User: The target is a tetratricopeptide repeat protein 7B-like from Fabaceae, possibly a single domain of it. Where does this nanobody sit on it?

Target: MAMTGKLFEAQSLNKEAFISYSISLSIEPDYIPSINSTAKLLIKLGMQSLPLARSFLMNALRLEPTNQDAWFNLGLVSKMEGSLQQAADCFQAAYELALSTPVQKFE

Starting nanobody: EVQLVESGGGLVQPGGSLRLSCAASGGTAKYDLTGWFRQAPGKEREFVAAIFPALDITAYADSVKGRFTISADNSKNTAYLQMNSLKPEDTAVYYCAKGDLFTPFDWGQGTLVTVSS

Modelled complex:
Amino acid sequence: MAMTGKLFEAQSLNKEAFISYSISLSIEPDYIPSINSTAKLLIKLGMQSLPLARSFLMNALRLEPTNQDAWFNLGLVSKMEGSLQQAADCFQAAYELALSTPVQKFE
Amino acid sequence: EVQLVESGGGLVQPGGSLRLSCAASGGTAKYDLTGWFRQAPGKEREFVAAIFPALDITAYADSVKGRFTISADNSKNTAYLQMNSLKPEDTAVYYCAKGDLFTPFDWGQGTLVTVSS
Repeated sequence: MAMTGKLFEAQSLNKEAFISYSISLSIEPDYIPSINSTAKLLIKLGMQSLPLARSFLMNALRLEPTNQDAWFNLGLVSKMEGSLQQAADCFQAAYELALSTPVQKFE
Repeated sequence: EVQLVESGGGLVQPGGSLRLSCAASGGTAKYDLTGWFRQAPGKEREFVAAIFPALDITAYADSVKGRFTISADNSKNTAYLQMNSLKPEDTAVYYCAKGDLFTPFDWGQGTLVTVSS
């Protein structure tokens, strides 16, 4: 189901991708790559889904506080919601993590 | 824990229709994902359809698109699967599943659908 979600995203089938990631998470609720992918997708779906996206990102950061991708996307959510100081703090955290972490392949 | 009761299964001829219901005794009607899955004998459980009412999201497996429709009545905490143009390959035990996106699904006991001449 997680791989199926990535395939739907490549085809711009965002609602279908959301369902696929949600099913994957019902099996592995703490699988951080799927949590992050679901959050990114919710950001793409628009303003009404941002509170849910924030919930996913907060869960990812609870599980892995050093996750650069989750900090960056939490910054995006905060910026879109108008919380500019929180966004700046999140982006700074992501930037500092990028400086201390080897570049990772997208997969 | 949410308790789910499926109903509406039975024996139908090819081309026929059935409507499955999934009544939930807990959780939220609007903010939970509700899905239908099916399992034919000797096969893996497979996704059929899902609805997430809070964001007006529905999705379907390719094998049922255009023939099946998922819907929800939030006032009754119930989801429905309208199955039209049924084929023998739709024969399976149909399971309802419901969850809050952050924990594993709760599952019903299943209802048998048999499509045969």

Model: The site is mostly helical and includes the target's hydrophobic Phe18, Ile19, Ile23, Leu52 and Phe56, along with Pro29 in a loop. The nanobody meets it with its CDR2 and CDR3 loops and part of its framework. Numbering is sequential along each chain. All structures and binding outcomes here are computed predictions, not measurements.

User: With the best design so far as the parent each time, what does p.Thr103Tyr do?

Model: It is predicted to diminish binding greatly. Thr103 in CDR3 only grazes target Ser26, and with tyrosine the nanobody cannot be placed reliably. There may be too little room for a ring.

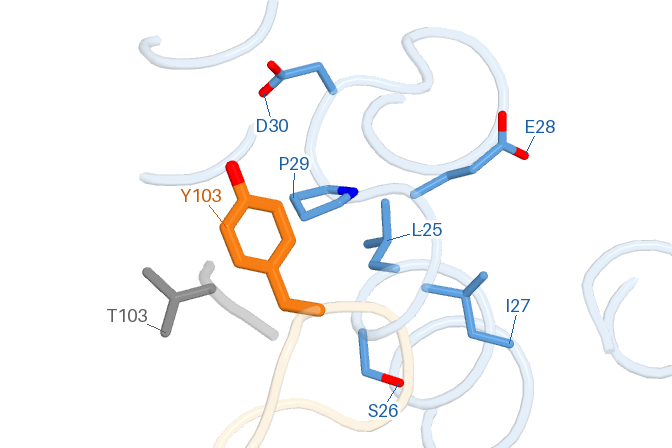
The p.Thr103Tyr variant is overlaid on the parent's pose near target Ser26 and Pro29, with the old side chain gray, the new one orange and target residues blue. Only one of the repeated predictions is pictured each time, with dashes for its possible hydrogen bonds; the text follows the consensus of the predictions, so the two can differ.

User: What about p.Phe52Val?

Model: This variant is a far poorer predicted binder. Phe52 in CDR2 rests against target Phe18 and Leu52, while valine yields no dependable complex. Though hydrophobic, it probably cannot cover the same surface.

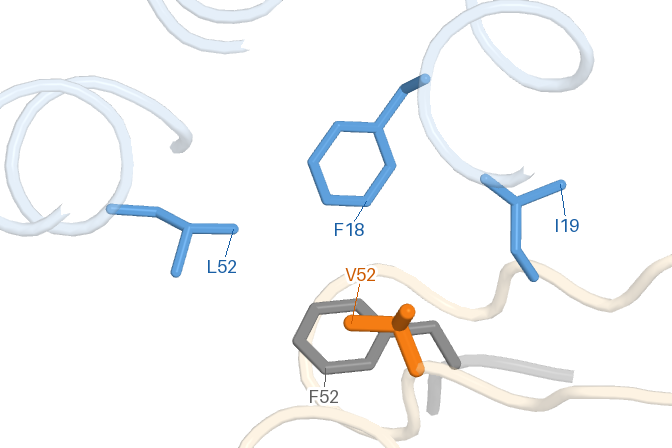
The p.Phe52Val replacement is shown with target Phe18, Ile19 and Leu52.

User: And p.Leu101Val?

Model: It is predicted to be neutral, so the parent stays. Leu101 in CDR3 contacts target Phe18, Leu52 and Phe56. The shorter valine keeps only Phe56, but binder Tyr31 now meets target Leu52, which may compensate.

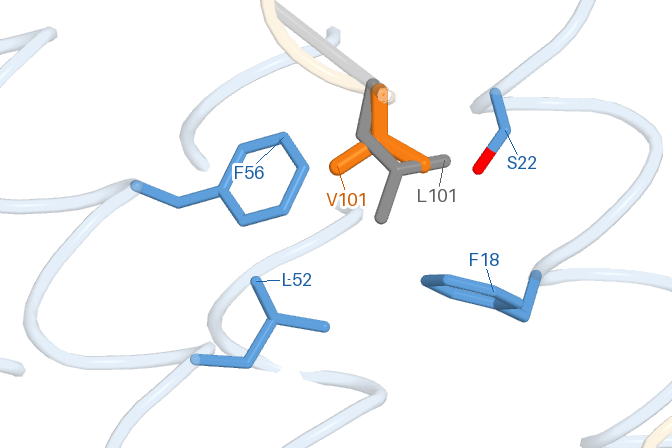
Target Phe18, Ser22, Leu52 and Phe56 surround p.Leu101Val.

User: How does p.Phe52Arg/p.Asp56Asn fare?

Model: The pair is expected to reduce affinity sharply. In the parent, Phe52 covers hydrophobic surface and the Asp56 backbone hydrogen-bonds to target Lys15; the variant's position is uncertain. Burying arginine's charge is a plausible cause, though neither replacement is isolated.

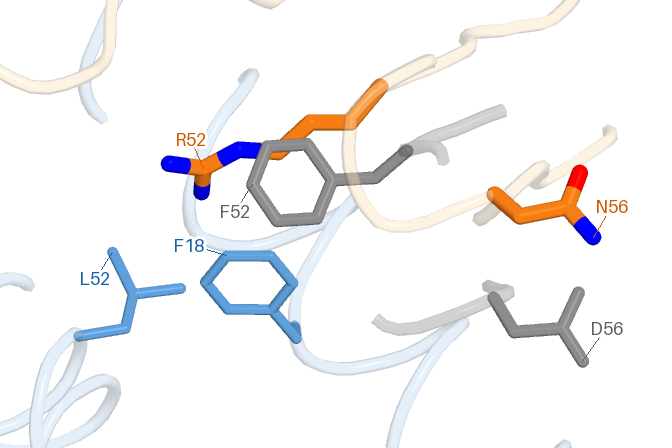
The p.Phe52Arg/p.Asp56Asn pair appears with target Phe18 and Leu52.

User: What happens with p.Leu101Asn?

Model: Predicted binding is about unchanged, and the parent is kept. Asparagine retains only the contact with target Phe56. Binder Leu33 gains target Ser22, binder Phe102 gains target Asn59, and binder Phe105 forms a backbone hydrogen bond with target Ser26. These may offset the contacts that binder Phe47, Leu55 and Ala59 lose with target Ile19, Gln48 and Glu16, respectively.

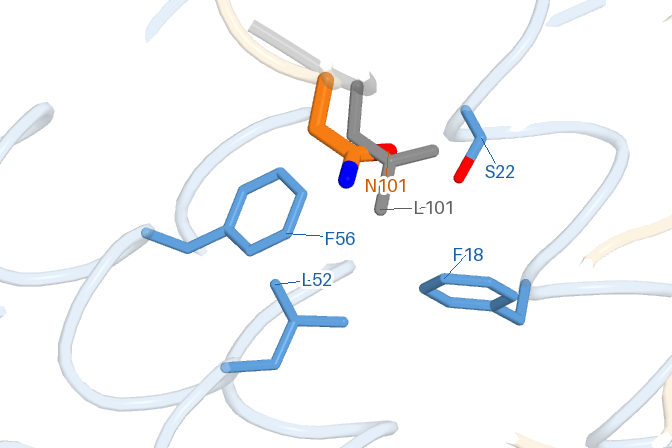
The p.Leu101Asn replacement is drawn among target Phe18, Ser22, Leu52 and Phe56.

User: And p.Leu33Asn/p.Phe52Ile?

Model: It is far inferior by the score. Leu33 in CDR1 lightly brushes target Ile19 and Ser22, and the variant has no trustworthy placement. Either added polarity there or loss of the binder's Phe52 ring could be responsible.

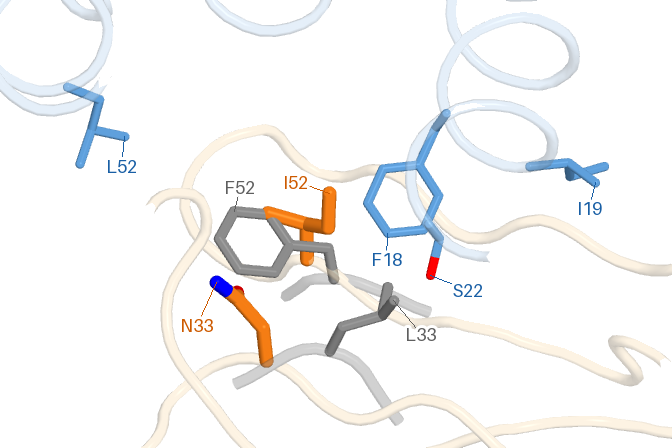
Target Phe18, Ile19, Ser22 and Leu52 accompany p.Leu33Asn/p.Phe52Ile.

User: What does p.Leu55Phe/p.Phe105Arg do?

Model: It is predicted to be strongly deleterious. Leu55 in CDR2 lies against target Gln48 and Ser49, and Phe105 in CDR3 against target Ile23 and Ser26. The new contacts are unresolved, but extra bulk at 55 or a charge beside Ile23 might disrupt the fit.

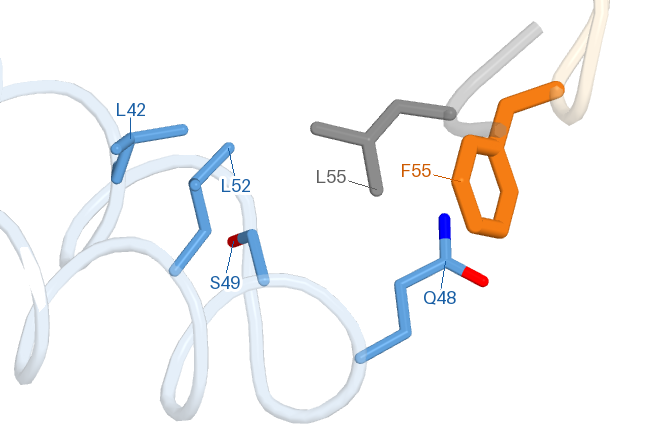
The p.Leu55Phe replacement is superimposed on the parent's pose near target Leu42, Gln48, Ser49 and Leu52.

User: How about p.Phe102Tyr?

Model: This is a poorer predicted binder. Phe102 in CDR3 nestles against target Leu52, Ser55 and Phe56, whereas tyrosine leaves the arrangement in doubt. Its added hydroxyl may lack space or a hydrogen-bond partner.

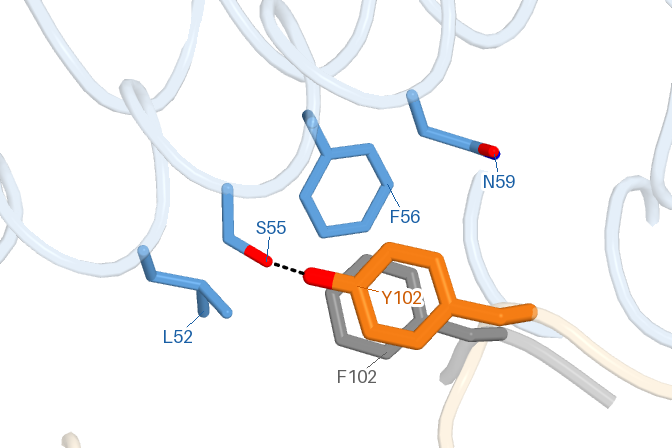
Target Leu52, Ser55, Phe56 and Asn59 frame p.Phe102Tyr.

User: And p.Phe102Leu?

Model: Leucine is expected to reduce affinity. No reliable complex shows it taking over phenylalanine's contacts. Hydrophobicity alone seems insufficient here, perhaps because a flat ring fits better against target Phe56.

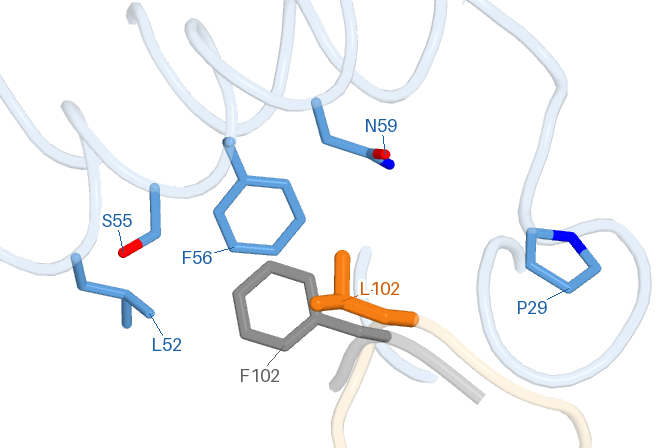
The p.Phe102Leu replacement is shown near target Leu52, Ser55, Phe56 and Asn59.

User: What about p.Phe102Ile?

Model: Isoleucine is predicted to diminish binding greatly. Its placement at the same patch is also uncertain. It removes the ring and branches next to the backbone, which could explain why it costs more than leucine.

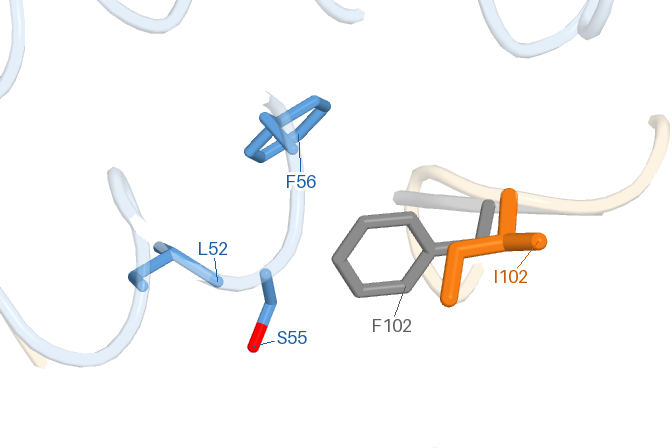
The p.Phe102Ile replacement appears beside target Leu52, Ser55 and Phe56.

User: How does p.Leu33Tyr/p.Phe105Tyr compare?

Model: By the score, it is far inferior. No convincing complex emerges. Tyrosine at 33 may crowd target Ile19 and Ser22, or a hydroxyl at 105 may disturb the ring's fit against target Ile23 and Ser26.

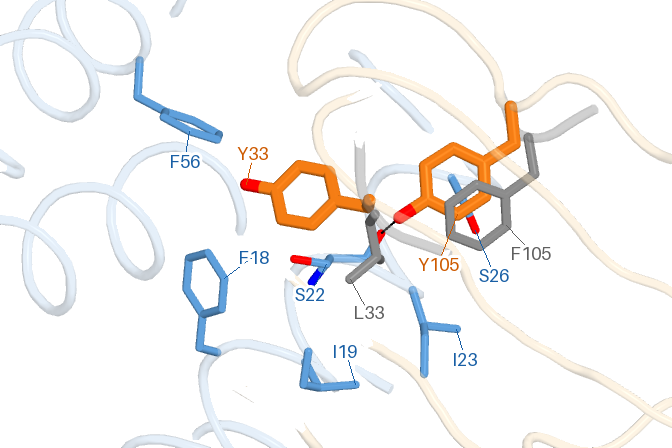
Target Ile19, Ser22, Ile23 and Ser26 are drawn with p.Leu33Tyr/p.Phe105Tyr.

User: And p.Asp56Gln/p.Phe102Asp?

Model: Together they are predicted to be highly deleterious. Neither the backbone bond to target Lys15 nor the contacts at binder position 102 can be traced reliably. A carboxylate should suit target Leu52 and Phe56 poorly, although glutamine may contribute too.

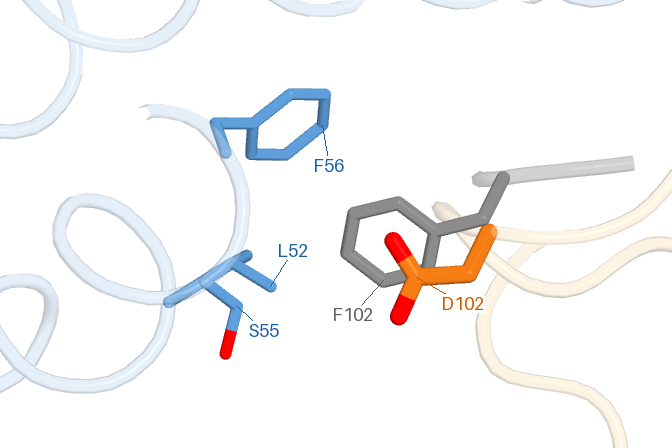
The p.Phe102Asp replacement is laid over the parent's pose beside target Leu52, Ser55 and Phe56.

User: What comes of p.Leu55Met?

Model: The variant is a much poorer predicted binder. Leucine's contacts with target Gln48 and Ser49 give way to an ill-defined complex. Methionine is similarly hydrophobic but longer and more flexible, so leucine's branched shape may be what matters.

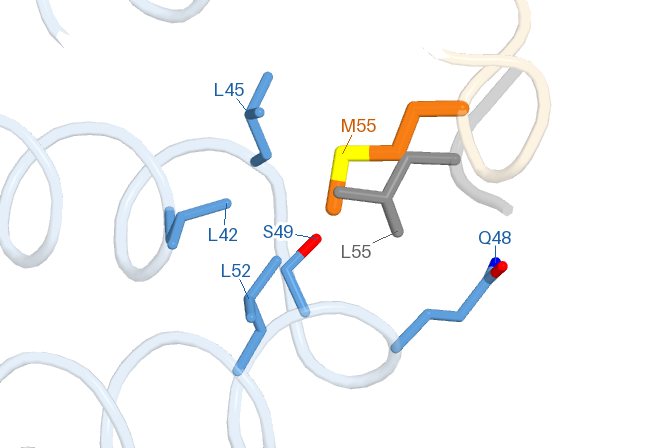
Target Leu45, Gln48, Ser49 and Leu52 are shown around p.Leu55Met.

User: And p.Leu101Phe?

Model: It is predicted to diminish binding. The ring keeps target Phe18 and Phe56 but trades Leu52 for Ser22, while binder Ala59 loses target Glu16. Since valine and asparagine are tolerated without touching Leu52, excess bulk is the likelier explanation.

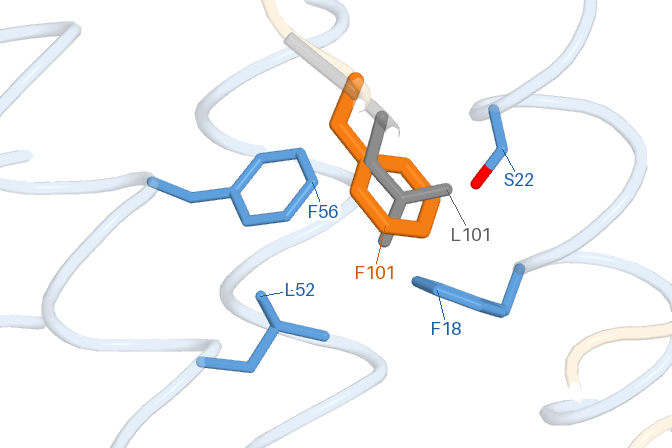
The p.Leu101Phe replacement sits among target Phe18, Ser22, Leu52 and Phe56.

User: What does p.Pro53Ala/p.Pro104Arg do?

Model: It is predicted to boost binding and becomes the parent. In CDR3, Arg104 keeps proline's contact with target Pro29 and adds a hydrogen bond to the backbone of target Ile27, a natural role for a long hydrogen-bond donor. Position 53 in CDR2 has no lasting contact before or after.

Elsewhere, binder Leu33 gains target Ser22 and binder Phe105 bonds backbone to backbone with target Ser26, while binder Phe47 and Leu55 lose target Ile19 and Ser49, respectively. Removing either proline might let a loop settle differently, so neither replacement gets sole credit.

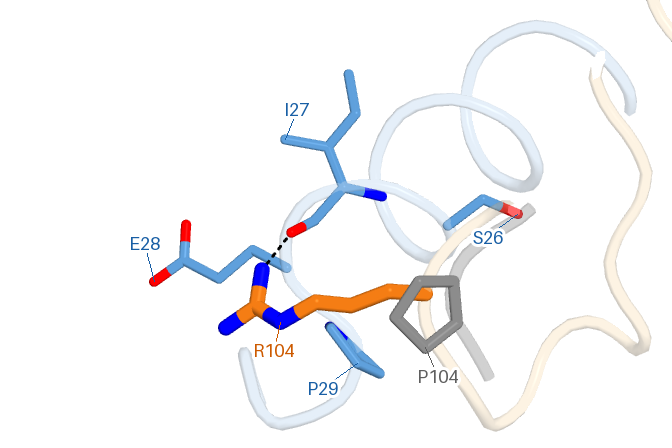
The p.Pro104Arg replacement is shown with target Ser26, Ile27, Glu28 and Pro29.

User: How about p.Asp32Ser?

Model: This replacement is expected to enhance affinity greatly, and it is carried forward. Neither aspartate nor serine at this CDR1 position touches the target consistently, so the contacts do not explain the gain. An indirect effect of charge or loop shape is possible.

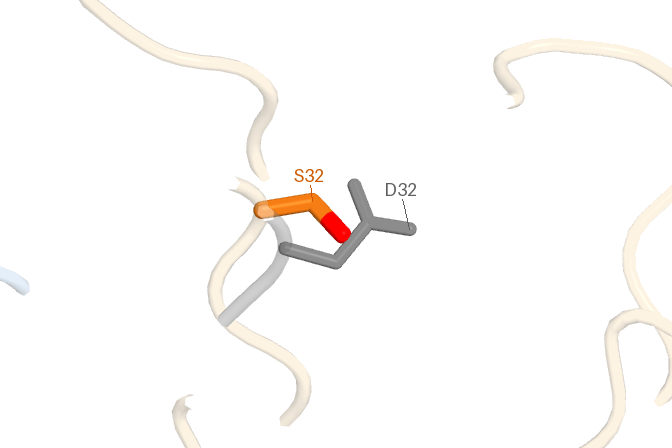
The p.Asp32Ser replacement is shown with no target residue near enough to draw.

User: And p.Tyr31His/p.Arg104Glu?

Model: It is far inferior to the new parent by the score. In that parent, Tyr31 in CDR1 contacts target Leu52 and Arg104 contacts target Pro29; the variant cannot be positioned with confidence. Histidine offers less hydrophobic surface, and glutamate might be repelled by target Glu28 and Asp30.

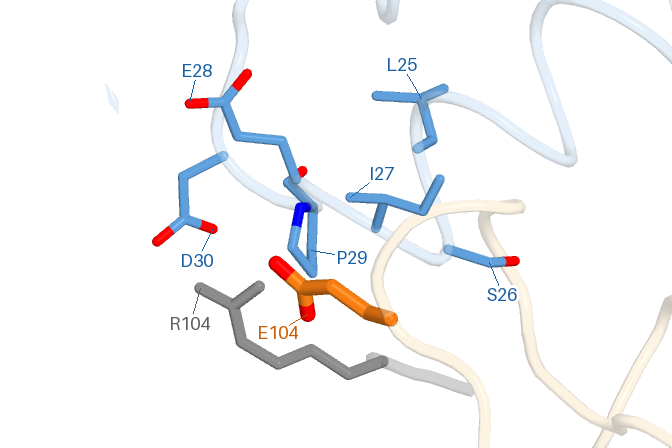
The p.Arg104Glu replacement is overlaid on the parent's pose near target Ile27, Glu28, Pro29 and Asp30.

User: What happens with p.Phe52Leu/p.Arg104Val?

Model: The pair is predicted to be severely deleterious. The parent's contacts with target Phe18, Leu52 and Pro29 have no dependable counterpart. This fits a need for the ring at binder position 52, but losing arginine may also matter.

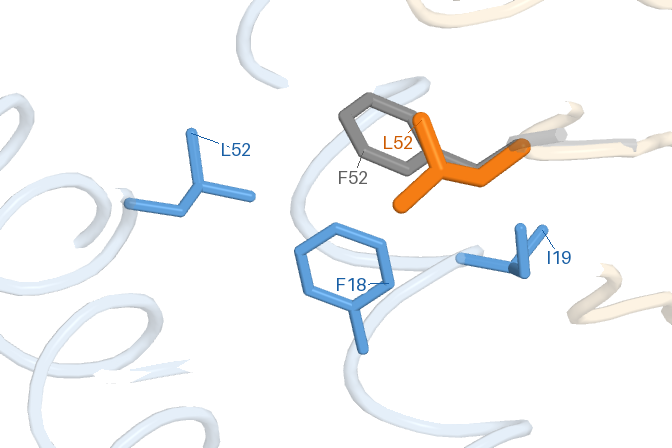
The p.Phe52Leu replacement is superimposed on the parent's pose beside target Phe18, Ile19 and Leu52.

User: And p.Thr103Ser/p.Arg104Pro?

Model: It is a poorer predicted binder. Serine skims target Leu25, Ser26 and Pro29 just as threonine does, and proline meets Pro29 as arginine does, so these contacts leave the loss unexplained. A stiffer loop or the missing threonine methyl could contribute.

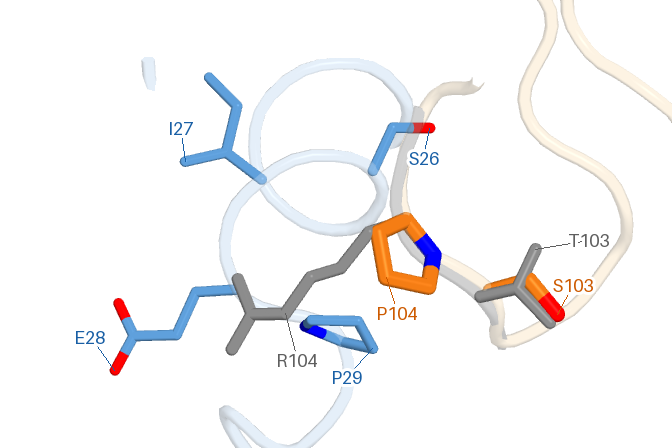
Target Ser26, Ile27, Glu28 and Pro29 appear with p.Thr103Ser/p.Arg104Pro.

User: Which design is best overall?

Model: The p.Asp32Ser/p.Pro53Ala/p.Pro104Arg variant, a far better predicted binder than the starting nanobody.

Its sequence: EVQLVESGGGLVQPGGSLRLSCAASGGTAKYSLTGWFRQAPGKEREFVAAIFAALDITAYADSVKGRFTISADNSKNTAYLQMNSLKPEDTAVYYCAKGDLFTRFDWGQGTLVTVSS

Its interface is modelled with confidence and includes a salt bridge from framework Lys65 to target Glu16. Arg104 still meets target Pro29, although its hydrogen bond to Ile27 is no longer evident.

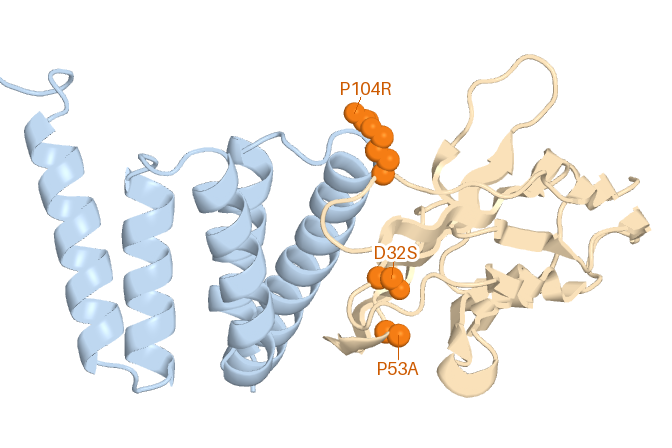
The whole final complex shows the target in pale blue, the binder in pale orange and side chains differing from the start as orange spheres.

User: What does this target want from a binder?

Model: The predictions favor a closely fitted hydrophobic surface. They favor phenylalanine at binder position 52, against target Phe18 and Leu52, and at 102, against target Ser55, Phe56 and Asn59, with leucine at 55 beside target Ser49 and Leu52. Binder Ala50, Ile57 and Ala59 cover target Ile19, while binder Leu33, Phe37, Phe47 and Phe105 gather around target Ile23, though none of these is varied alone. Phe105 also holds target Ser26 through a backbone hydrogen bond.

Around that core, they favor serine at binder position 32 and the combination of alanine at 53 with arginine at 104. Position 101 accepts leucine, valine or asparagine. They disfavor phenylalanine at 101, tyrosine at 103, loss of the ring at 52, and even conservative replacements at 55 and 102.